The binder covers a surface of a tail protein from Eubacteriales formed by several strands, their neighbouring loops and a short helical stretch. Aromatic and aliphatic side chains lie there among polar and charged ones, and the 64-residue minibinder lays two helices across them.

Target sequence: MDTNYRGYLMKVSDYVVSGKFFQEYKSTPNRQSDLNPWTDSTGLTHRNVLPHTRSTITFTTPPLYLEDKIELQRHFPKRTLVVIEYWNDETNDYASGNFYIPDVEFSVLMSYENTVLYRPITFELIEY

Starting binder sequence: MSLEEIIKELEEILEKVRRAKFALMTSPDGKEPEGKKAQKALNSLEEQVMIAIFRLRVELEKQQ

Predicted starting complex, target first:
């Protein structure tokens, strides 16, 4: 089957995110943000089509051992912009963009003295 | 079989489950209703294997 898919869903900078980190993966490409039309003082309506799309990527991990959680977390520093190459489900090809990493909620499934097993973690990434 | 060997067997099972799960999730079959149900089953299996491994690692640590 001839496709553009290369075996990974996303690559953050030079780091290919292992398939082991994906329980769910959704991309919502925002092809167009129609800036709300504005009307000038003469009553003339103006429209701007944004020169680029803004995509949203949401993925959920399986439960993670502490070491795997730390590995993944290193590549998604919160409140930063990172360059992500991702599989775009609408175009059936890879796209790249700058994505904002929001605050992430962590929930513990099990803990013992020196280690933790985390519940699935959800990342919602918004292209800027 | 030692506790360490049992853990190692379970870790191999986990790796296979993860590989199968990702392959299904990224395939056309994974978007069909039965494929989605299978993914949910694989998610549950993965979690239970991970919990089992975690509990056995705790037991091994107590023995040290």
């Amino acid at each position: 089957m001839d496709t553009n898919y290369r075996g990974y869903l996303m690559k953050v900078s030079d780091y290919v995110v292992s398939g082991k980190f994906f329980q769910e993966y959704k991309s919502t490409p925002n092809r167009q943000s129609d800036l709300n039309p504005w009307t000038d003082s003469t009553g003339l309506t103006h429209r701007n089509v944004l020169p680029h799309t803004r995509s949203t990527i949401t993925f959920t991990t399986p439960p993670l051992y502490l070491e795997d959680k730390i590995e993944l977390q290193r590549h998604f520093p919160k409140r930063t912009l990172v360059v992500i190459e991702y599989w775009n489900d609408e175009t059936n090809d890879y796209a790249s963009g700058n994505f904002y990493i929001p605050d992430v909620e962590f929930s513990v499934l099990m803990s013992y003295e020196n280690t933790v097993l985390y519940r699935p973690i959800t990342f919602e990434l918004i292209e800027y | 079989m030692s506790l360490e060997e049992i853990i190692k067997e379970l870790e191999e099972i986990l790796e296979k489950v993860r590989r199968a799960k990702f392959a299904l999730m990224t395939s056309p079959d994974g978007k069909e209703p039965e494929g989605k149900k299978a993914q949910k089953a694989l998610n549950s299996l993965e979690e239970q294997v991970m919990i089992a491994i975690f509990r056995l690692r705790v037991e091994l640590e107590k023995q040290q």

All structures are computed, and every statement about binding is a prediction drawn from scoring a modelled interface, not a measurement. Each step is compared with the parent sequence, the best design up to that point.

## Step 1

Gln39→Arg alters a residue in the binder's second helix that has no steady contact with the target. Predicted affinity is essentially unchanged, and the substitution is not kept. The arginine reaches far enough to form a salt bridge with target Glu24 and a hydrogen bond to the backbone of target Gln23, but these bring no evident gain on their own.

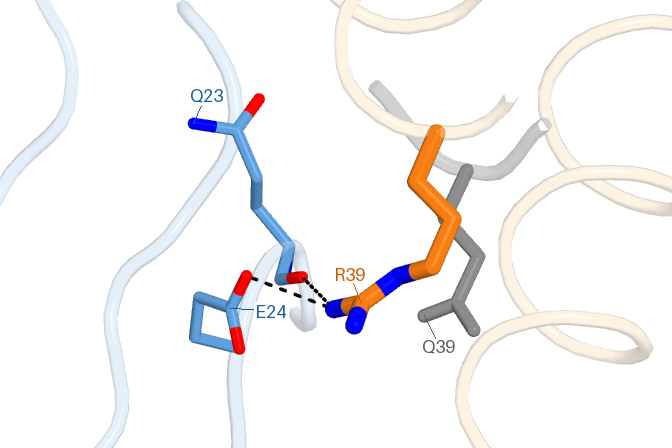
Gln39→Arg beside target Gln23 and Glu24, with the old side chain gray, the new one orange and target residues blue. The close-ups each come from a single predicted structure, whose polar contacts are dashed; the description keeps to bonds found in a majority of the models.

## Step 2

In Lys21→Phe/Arg57→His/Val58→Ile/Glu61→Gln, first-helix Lys21 grazes target Phe22, Gln23 and Pro62, and second-helix Arg57 grazes target Tyr65. Binder Val58 and Glu61 rest on target Tyr112, the glutamate near the like charge of target Glu113.

The variant scores far below the parent sequence. Phe21 meets target Gln23, and Ile58 and Gln61 stay on target Tyr112, but His57 has no steady partner and binder Lys62 loses that tyrosine. Any relief of charge repulsion is apparently outweighed.

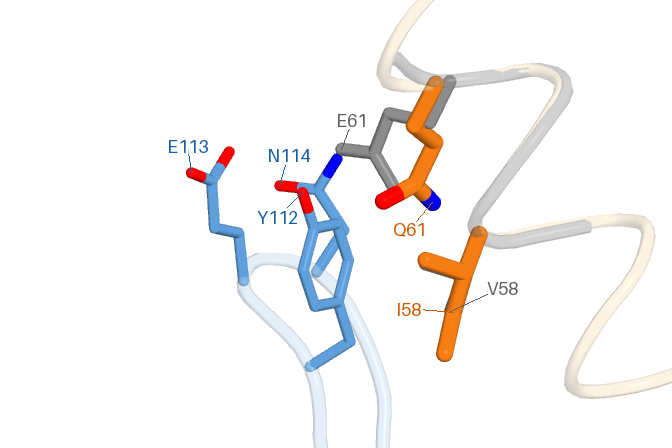
Glu61→Gln and Val58→Ile with target Tyr112, Glu113 and Asn114.

## Step 3

Phe22→Met/Met25→Glu/Phe54→Val/Glu61→Leu involves both helices. In the first, binder Phe22 lies against target Leu9, Gly19 and Phe22, and Met25 against target Phe22 and Glu24. In the second, Phe54 spans target Tyr65, Met110 to Tyr112 and Thr115 to Leu117, while Glu61 touches target Tyr112.

Predicted affinity is much lower, and the binder cannot be placed reliably. Losing two aromatic rings while putting an acid near target Glu24 could explain this, though the effects cannot be separated.

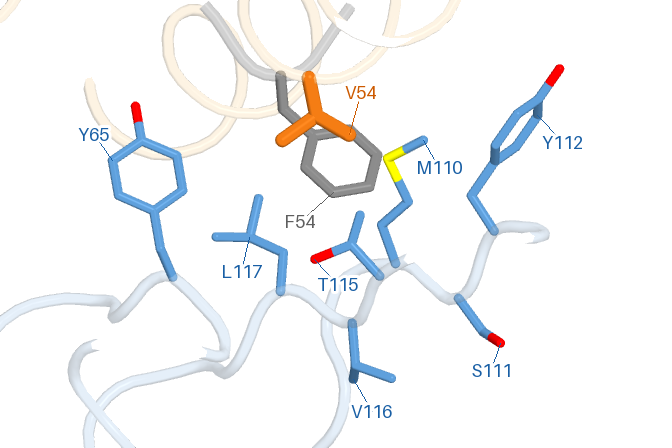
Phe54→Val with target Tyr65, Met110 to Tyr112 and Thr115 to Leu117.

## Step 4

Met25→Trp enlarges the flexible binder side chain that rests on target Phe22 and Glu24. This design ranks lower. The tryptophan keeps both contacts and adds target Leu9 and Tyr25, but binder Phe22 loses its hold on target Leu9, Gly19 and Phe22. The bulky ring probably gains its contacts at its neighbour's expense.

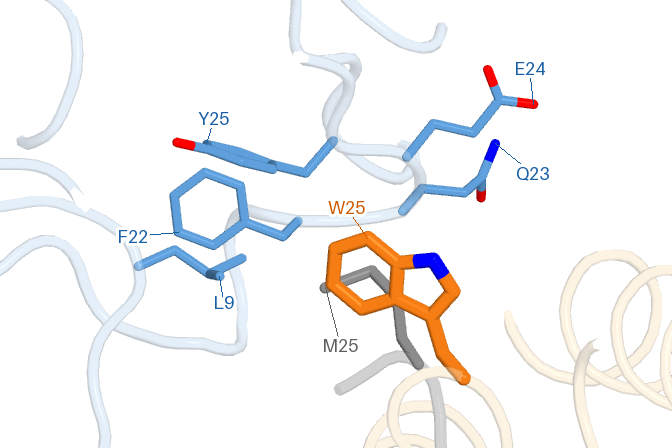
Met25→Trp among target Leu9, Phe22, Gln23, Glu24 and Tyr25.

## Step 5

Lys21→Arg preserves the positive charge of a binder residue that only brushes target Phe22, Gln23 and Pro62. The variant scores level with the parent sequence and is not retained. Its guanidinium group can donate hydrogen bonds, and one forms to the backbone of target Phe22, perhaps gaining little over bonding to water.

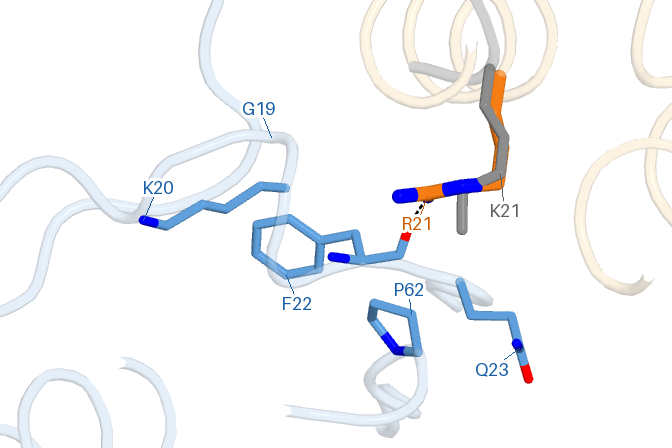
Lys21→Arg near target Lys20, Phe22, Gln23 and Pro62.

## Step 6

Phe22→Leu replaces the binder ring seated on target Leu9, Gly19 and Phe22 with a smaller aliphatic group. The result is inferior by the score. Leucine merely skims target Gly19, and binder Met50 loses target Leu64. Hydrophobicity alone seems insufficient here: glycine leaves an open surface that a broad, flat ring can cover.

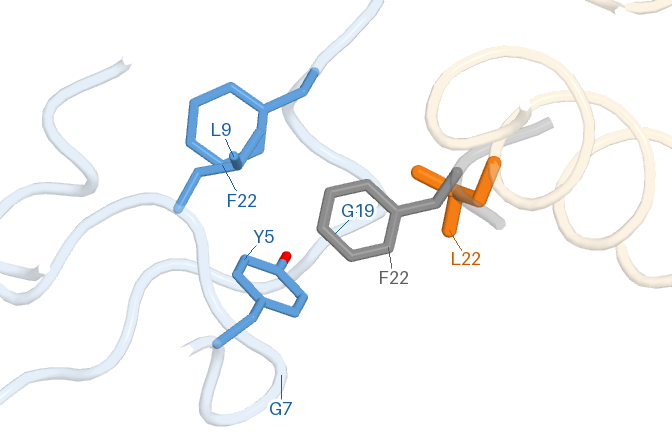
Phe22→Leu with target Tyr5, Leu9, Gly19 and Phe22.

## Step 7

Arg18→Gln removes a charge from the first helix, where the arginine makes glancing contact with target Lys20, Pro63 and Asp68. Predicted affinity is higher, and the variant becomes the parent sequence. The glutamine settles against target Lys20, plausibly because a neutral amide can approach a lysine without the repulsion an arginine meets.

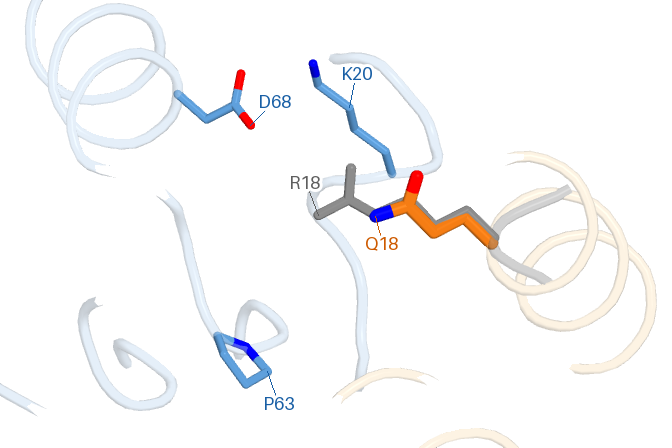
Arg18→Gln near target Lys20, Pro63 and Asp68.

## Step 8

Ser44→Lys lengthens a second-helix side chain that has no steady partner on the target. The design ranks about the same, so serine stays. The lysine finds no partner either, suggesting that this position lies outside the interface.

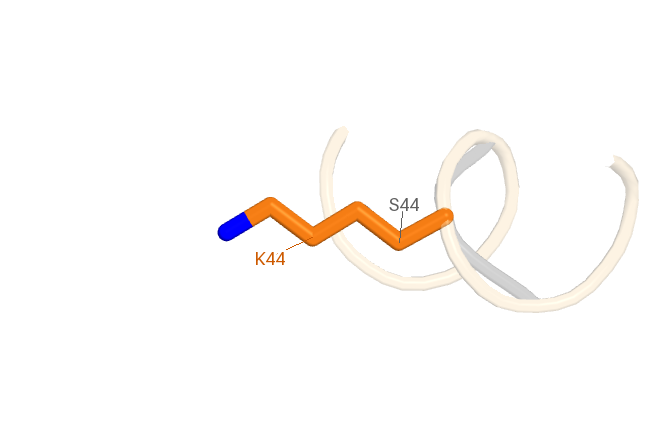
Ser44→Lys, with no target residue close enough to be drawn.

## Step 9

Lys21→Arg/Gln39→Arg/Glu47→Leu/Glu61→Ile combines two earlier substitutions with the replacement of two acids. Binder Lys21 grazes target Phe22, Gln23 and Pro62, Gln39 has no steady contact, and Glu47 and Glu61 lie on target Pro63 and Tyr112, respectively.

The combination is superior by the score, and all four substitutions enter the parent sequence. Arg21 hydrogen-bonds to the backbone of target Lys20 and Phe22 and rests on target Gln23 and Pro62. Arg39 again engages target Gln23 and Glu24. Leu47 and Ile61 offer nonpolar surfaces to the same proline and tyrosine rings. Binder Met50 gains target Leu117, while Ile51 loses target Leu109 and Phe54 loses target Tyr112. Since neither arginine helps alone, the gain may come from the nonpolar replacements or from the four acting together.

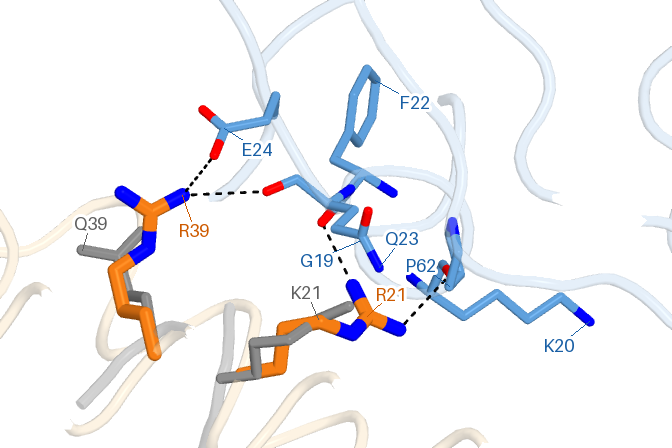
Lys21→Arg and Gln39→Arg with target Lys20, Phe22, Gln23, Glu24 and Pro62.

## Step 10

Leu14→Ile/Phe22→His/Asn43→Ser/Ile61→Gln changes two residues in each helix. Binder Leu14 brushes target Tyr65, Phe22 covers target Leu9, Gly19 and Phe22, Asn43 touches target Gln23, and Ile61 touches target Tyr112.

The variant ranks much lower, despite new hydrogen bonds from His22 to target Tyr5 and from Gln61 to target Thr115. Ser43 keeps its contact, but Ile14 has none, His22 misses the target's phenylalanine, and binder Arg21 loses its backbone hydrogen bonds. The new polar contacts apparently fail to repay these losses.

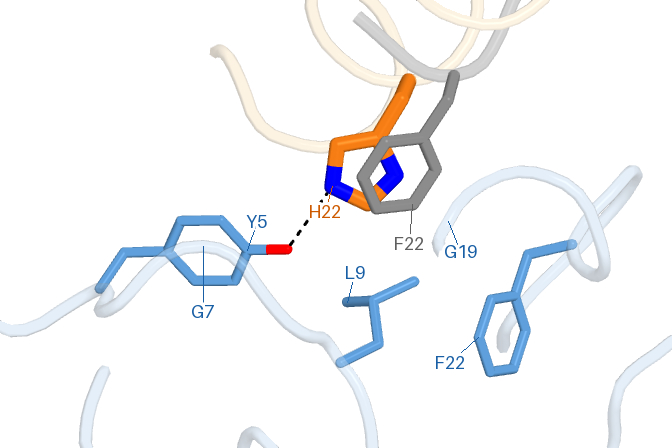
Phe22→His with target Tyr5, Leu9, Gly19 and Phe22.

## Step 11

In Met25→Leu/Phe54→Tyr/Arg57→Lys/Lys62→Asp, binder Met25 starts on target Phe22, Gln23 and Glu24, and Phe54 on target Met110, Ser111, Thr115 and Val116. Arg57 skims target Tyr65 and Thr115, and Lys62 leans on target Tyr112.

Predicted affinity hardly moves, and the parent sequence stands. Leu25 retains target Phe22 and Glu24, while Lys57 remains peripheral. Tyr54 keeps most of the ring's contacts and hydrogen-bonds to the backbone of target Ser111 and Tyr112, and Asp62 also bonds to that tyrosine. Similar shapes at binder positions 25 and 54 probably preserve the fit, although gains and losses may cancel.

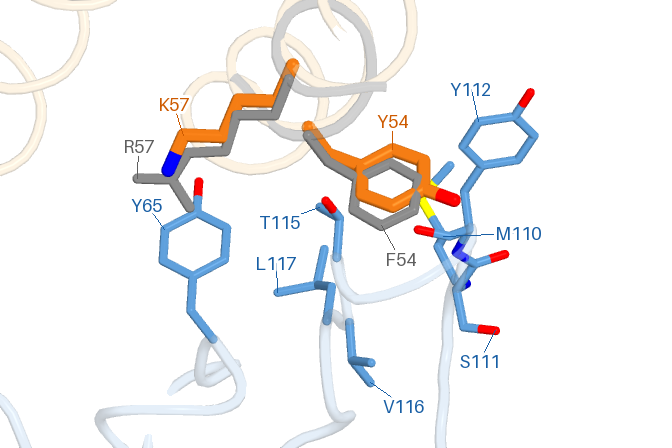
Phe54→Tyr and Arg57→Lys with target Tyr65, Met110 to Tyr112 and Thr115 to Leu117.

## Step 12

Phe22→Ser/Glu46→Asp/Ile53→Thr/Arg55→Ile shortens four binder side chains. Phe22 occupies its patch around target Gly19, while second-helix Glu46, Ile53 and Arg55 contact target Pro62, Tyr65 and Met110, respectively.

This design is greatly inferior by the score. Ser22 reaches only target Gly19, the other three scarcely meet their partners, and binder Arg21 and Arg39 both lose target Gln23. The shorter side chains likely leave gaps along both helices.

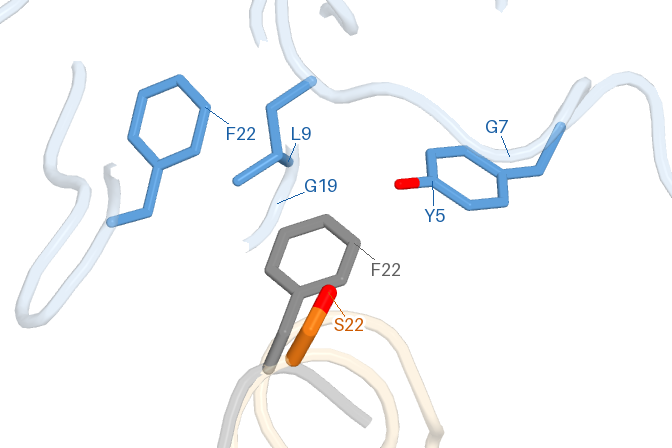
Phe22→Ser with target Tyr5, Leu9, Gly19 and Phe22.

## Step 13

Met25→Phe puts a rigid ring where the binder's methionine lies along target Phe22, Gln23 and Glu24. Alone, it scores far below the parent sequence. The ring contacts target Glu24 and Tyr25 but leaves target Phe22 and Gln23, and binder Arg21 also loses Gln23. As with tryptophan, aromatic bulk here appears to disturb neighbouring contacts.

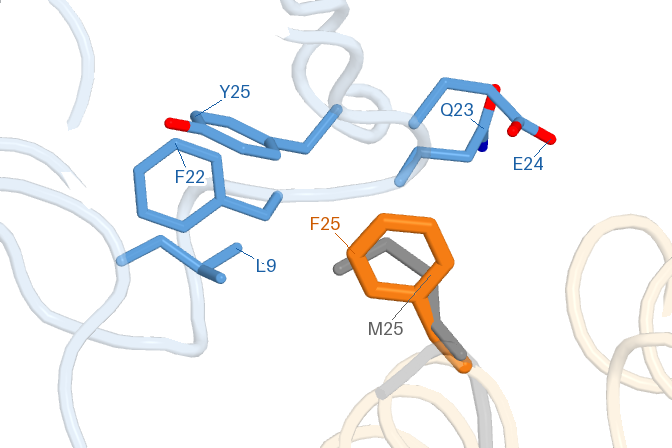
Met25→Phe among target Leu9, Phe22, Gln23, Glu24 and Tyr25.

## Step 14

Arg39→Lys/Ile53→Arg/Arg57→Gln/Lys62→Glu runs along the second helix. Binder Arg39 bonds to target Gln23 and Glu24, Ile53 rests on target Tyr65, Arg57 grazes target Tyr65 and Thr115, and Lys62 touches target Tyr112.

Predicted affinity is far lower. None of the four new residues holds a steady contact, so even the conserved charge at binder position 39 does not preserve the salt bridge. The helix may sit differently, but no single cause can be assigned.

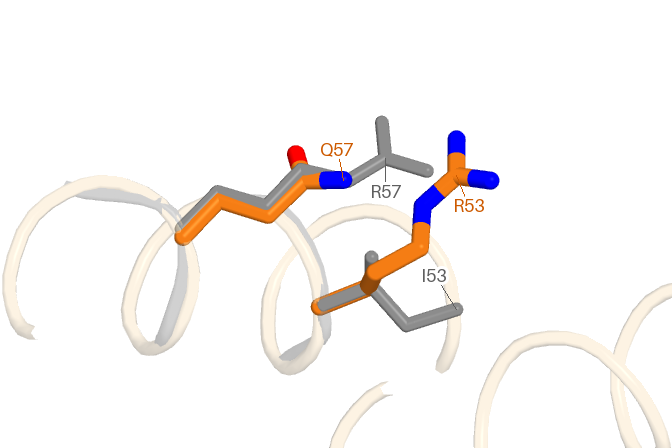
Arg57→Gln and Ile53→Arg, with the old binder laid onto the new pose and no target residue close enough to be drawn.

## Step 15

Arg39→Gln/Asn43→Gln/Phe54→Trp/Lys62→Gly also concerns the second helix. Binder Arg39 engages target Gln23 and Glu24, Asn43 meets target Gln23, Phe54 covers target Met110, Ser111, Thr115 and Val116, and Lys62 contacts target Tyr112.

The design ranks far lower. Gln43 stays in touch, but Gln39 and Gly62 have no steady partners. Trp54 trades target Thr115 and Val116 for Tyr112, while binder Met50 and Arg55 lose target Leu117 and Met110. An oversized ring and the missing salt bridge may both contribute.

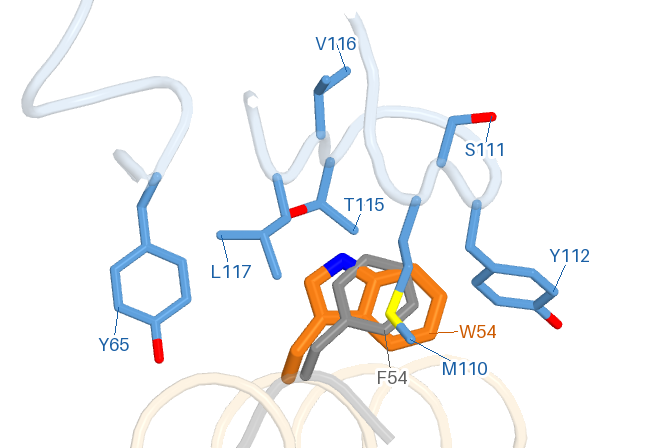
Phe54→Trp with target Tyr65, Met110 to Tyr112 and Thr115 to Leu117.

## Step 16

Phe22→Val/Met25→Tyr/Asn43→Thr/Phe54→Val replaces the binder rings lying near target Gly19 and Met110, together with Met25 on target Phe22 to Glu24 and Asn43 on target Gln23.

The variant scores far below the parent sequence, and modelling yields no dependable bound arrangement. As in step 3, both phenylalanines are gone and Met25 is altered, consistent with these positions jointly seating the binder.

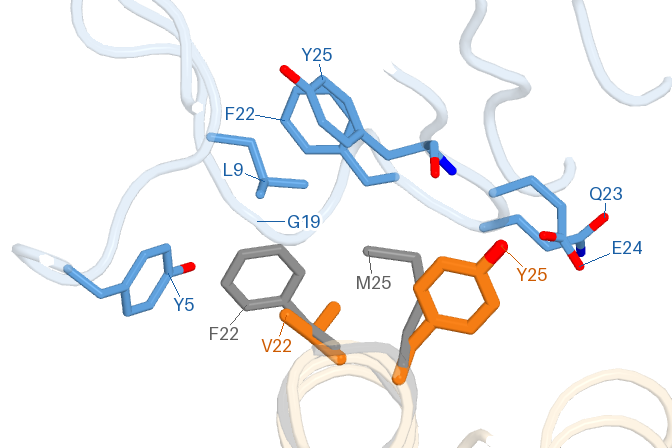
Met25→Tyr and Phe22→Val, laid onto the earlier design's pose, with target Leu9, Gly19 and Phe22 to Tyr25.

## Step 17

In Phe22→Leu/Ile53→Arg/Arg55→Lys/Arg57→Ser, binder Phe22 begins on target Leu9, Gly19 and Phe22, Ile53 on target Tyr65 and Arg55 on target Met110. Arg57 brushes target Tyr65 and Thr115.

Predicted affinity is much lower. Arg53 and Lys55 keep their partners, Ser57 has none, and Leu22 reaches only target Gly19. The leucine, unfavourable alone in step 6, probably accounts for part of the decline.

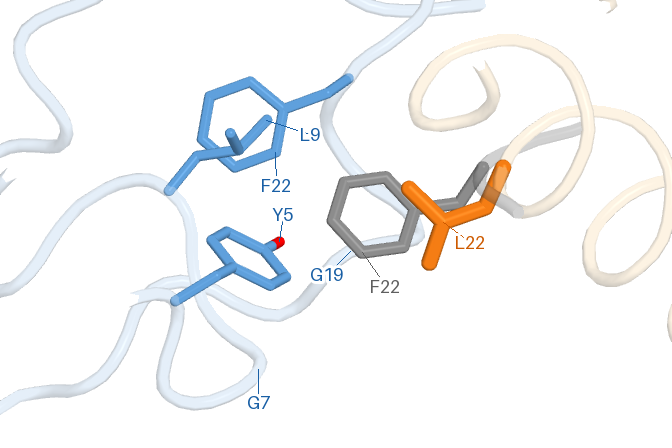
Phe22→Leu with target Tyr5, Leu9, Gly19 and Phe22.

## The resulting design

The best design is that of step 9, carrying Arg18→Gln/Lys21→Arg/Gln39→Arg/Glu47→Leu/Glu61→Ile. It ranks far higher than the starting binder, and its interface is predicted with confidence.

Final binder sequence: MSLEEIIKELEEILEKVQRARFALMTSPDGKEPEGKKARKALNSLELQVMIAIFRLRVELIKQQ

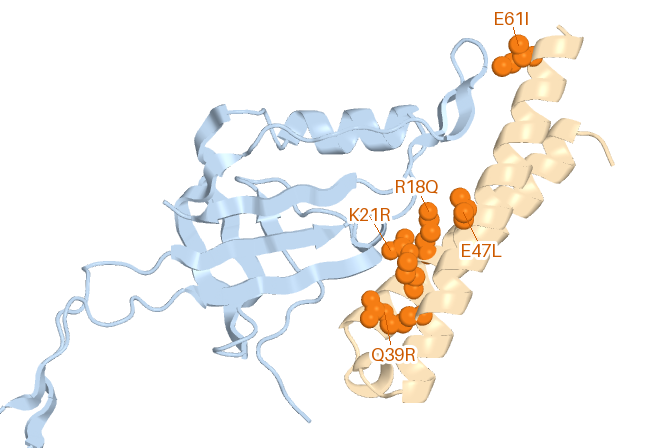
The whole final complex, with the target pale blue, the binder pale orange and side chains that differ from the start as orange spheres.

On the first helix, the predictions favor phenylalanine at binder position 22, over target Leu9, Gly19 and Phe22, with a nonaromatic hydrophobic neighbour at 25, methionine or possibly leucine. Neutral glutamine is preferred to arginine at 18, near target Lys20. These preferences for Phe22, Met25 and Gln18 rest on single substitutions.

On the second helix, they favor phenylalanine or possibly tyrosine at 54, against the target strands bearing Met110 and Val116. Binder Met50, never varied, covers target Pro63 to Tyr65 and Leu117 and makes a backbone hydrogen bond with that tyrosine, on which binder Ile53 also rests. Nonpolar residues at 47 and 61, facing target Pro63 and Tyr112, are favored as a set with arginines at 21 and 39, which bond to the target's backbone and Glu24.

The predictions argue against smaller or polar residues at binder position 22, aromatic bulk at 25 and, less certainly, shortened side chains along the second helix. Added hydrogen bonds alone bring no clear predicted gain on this surface.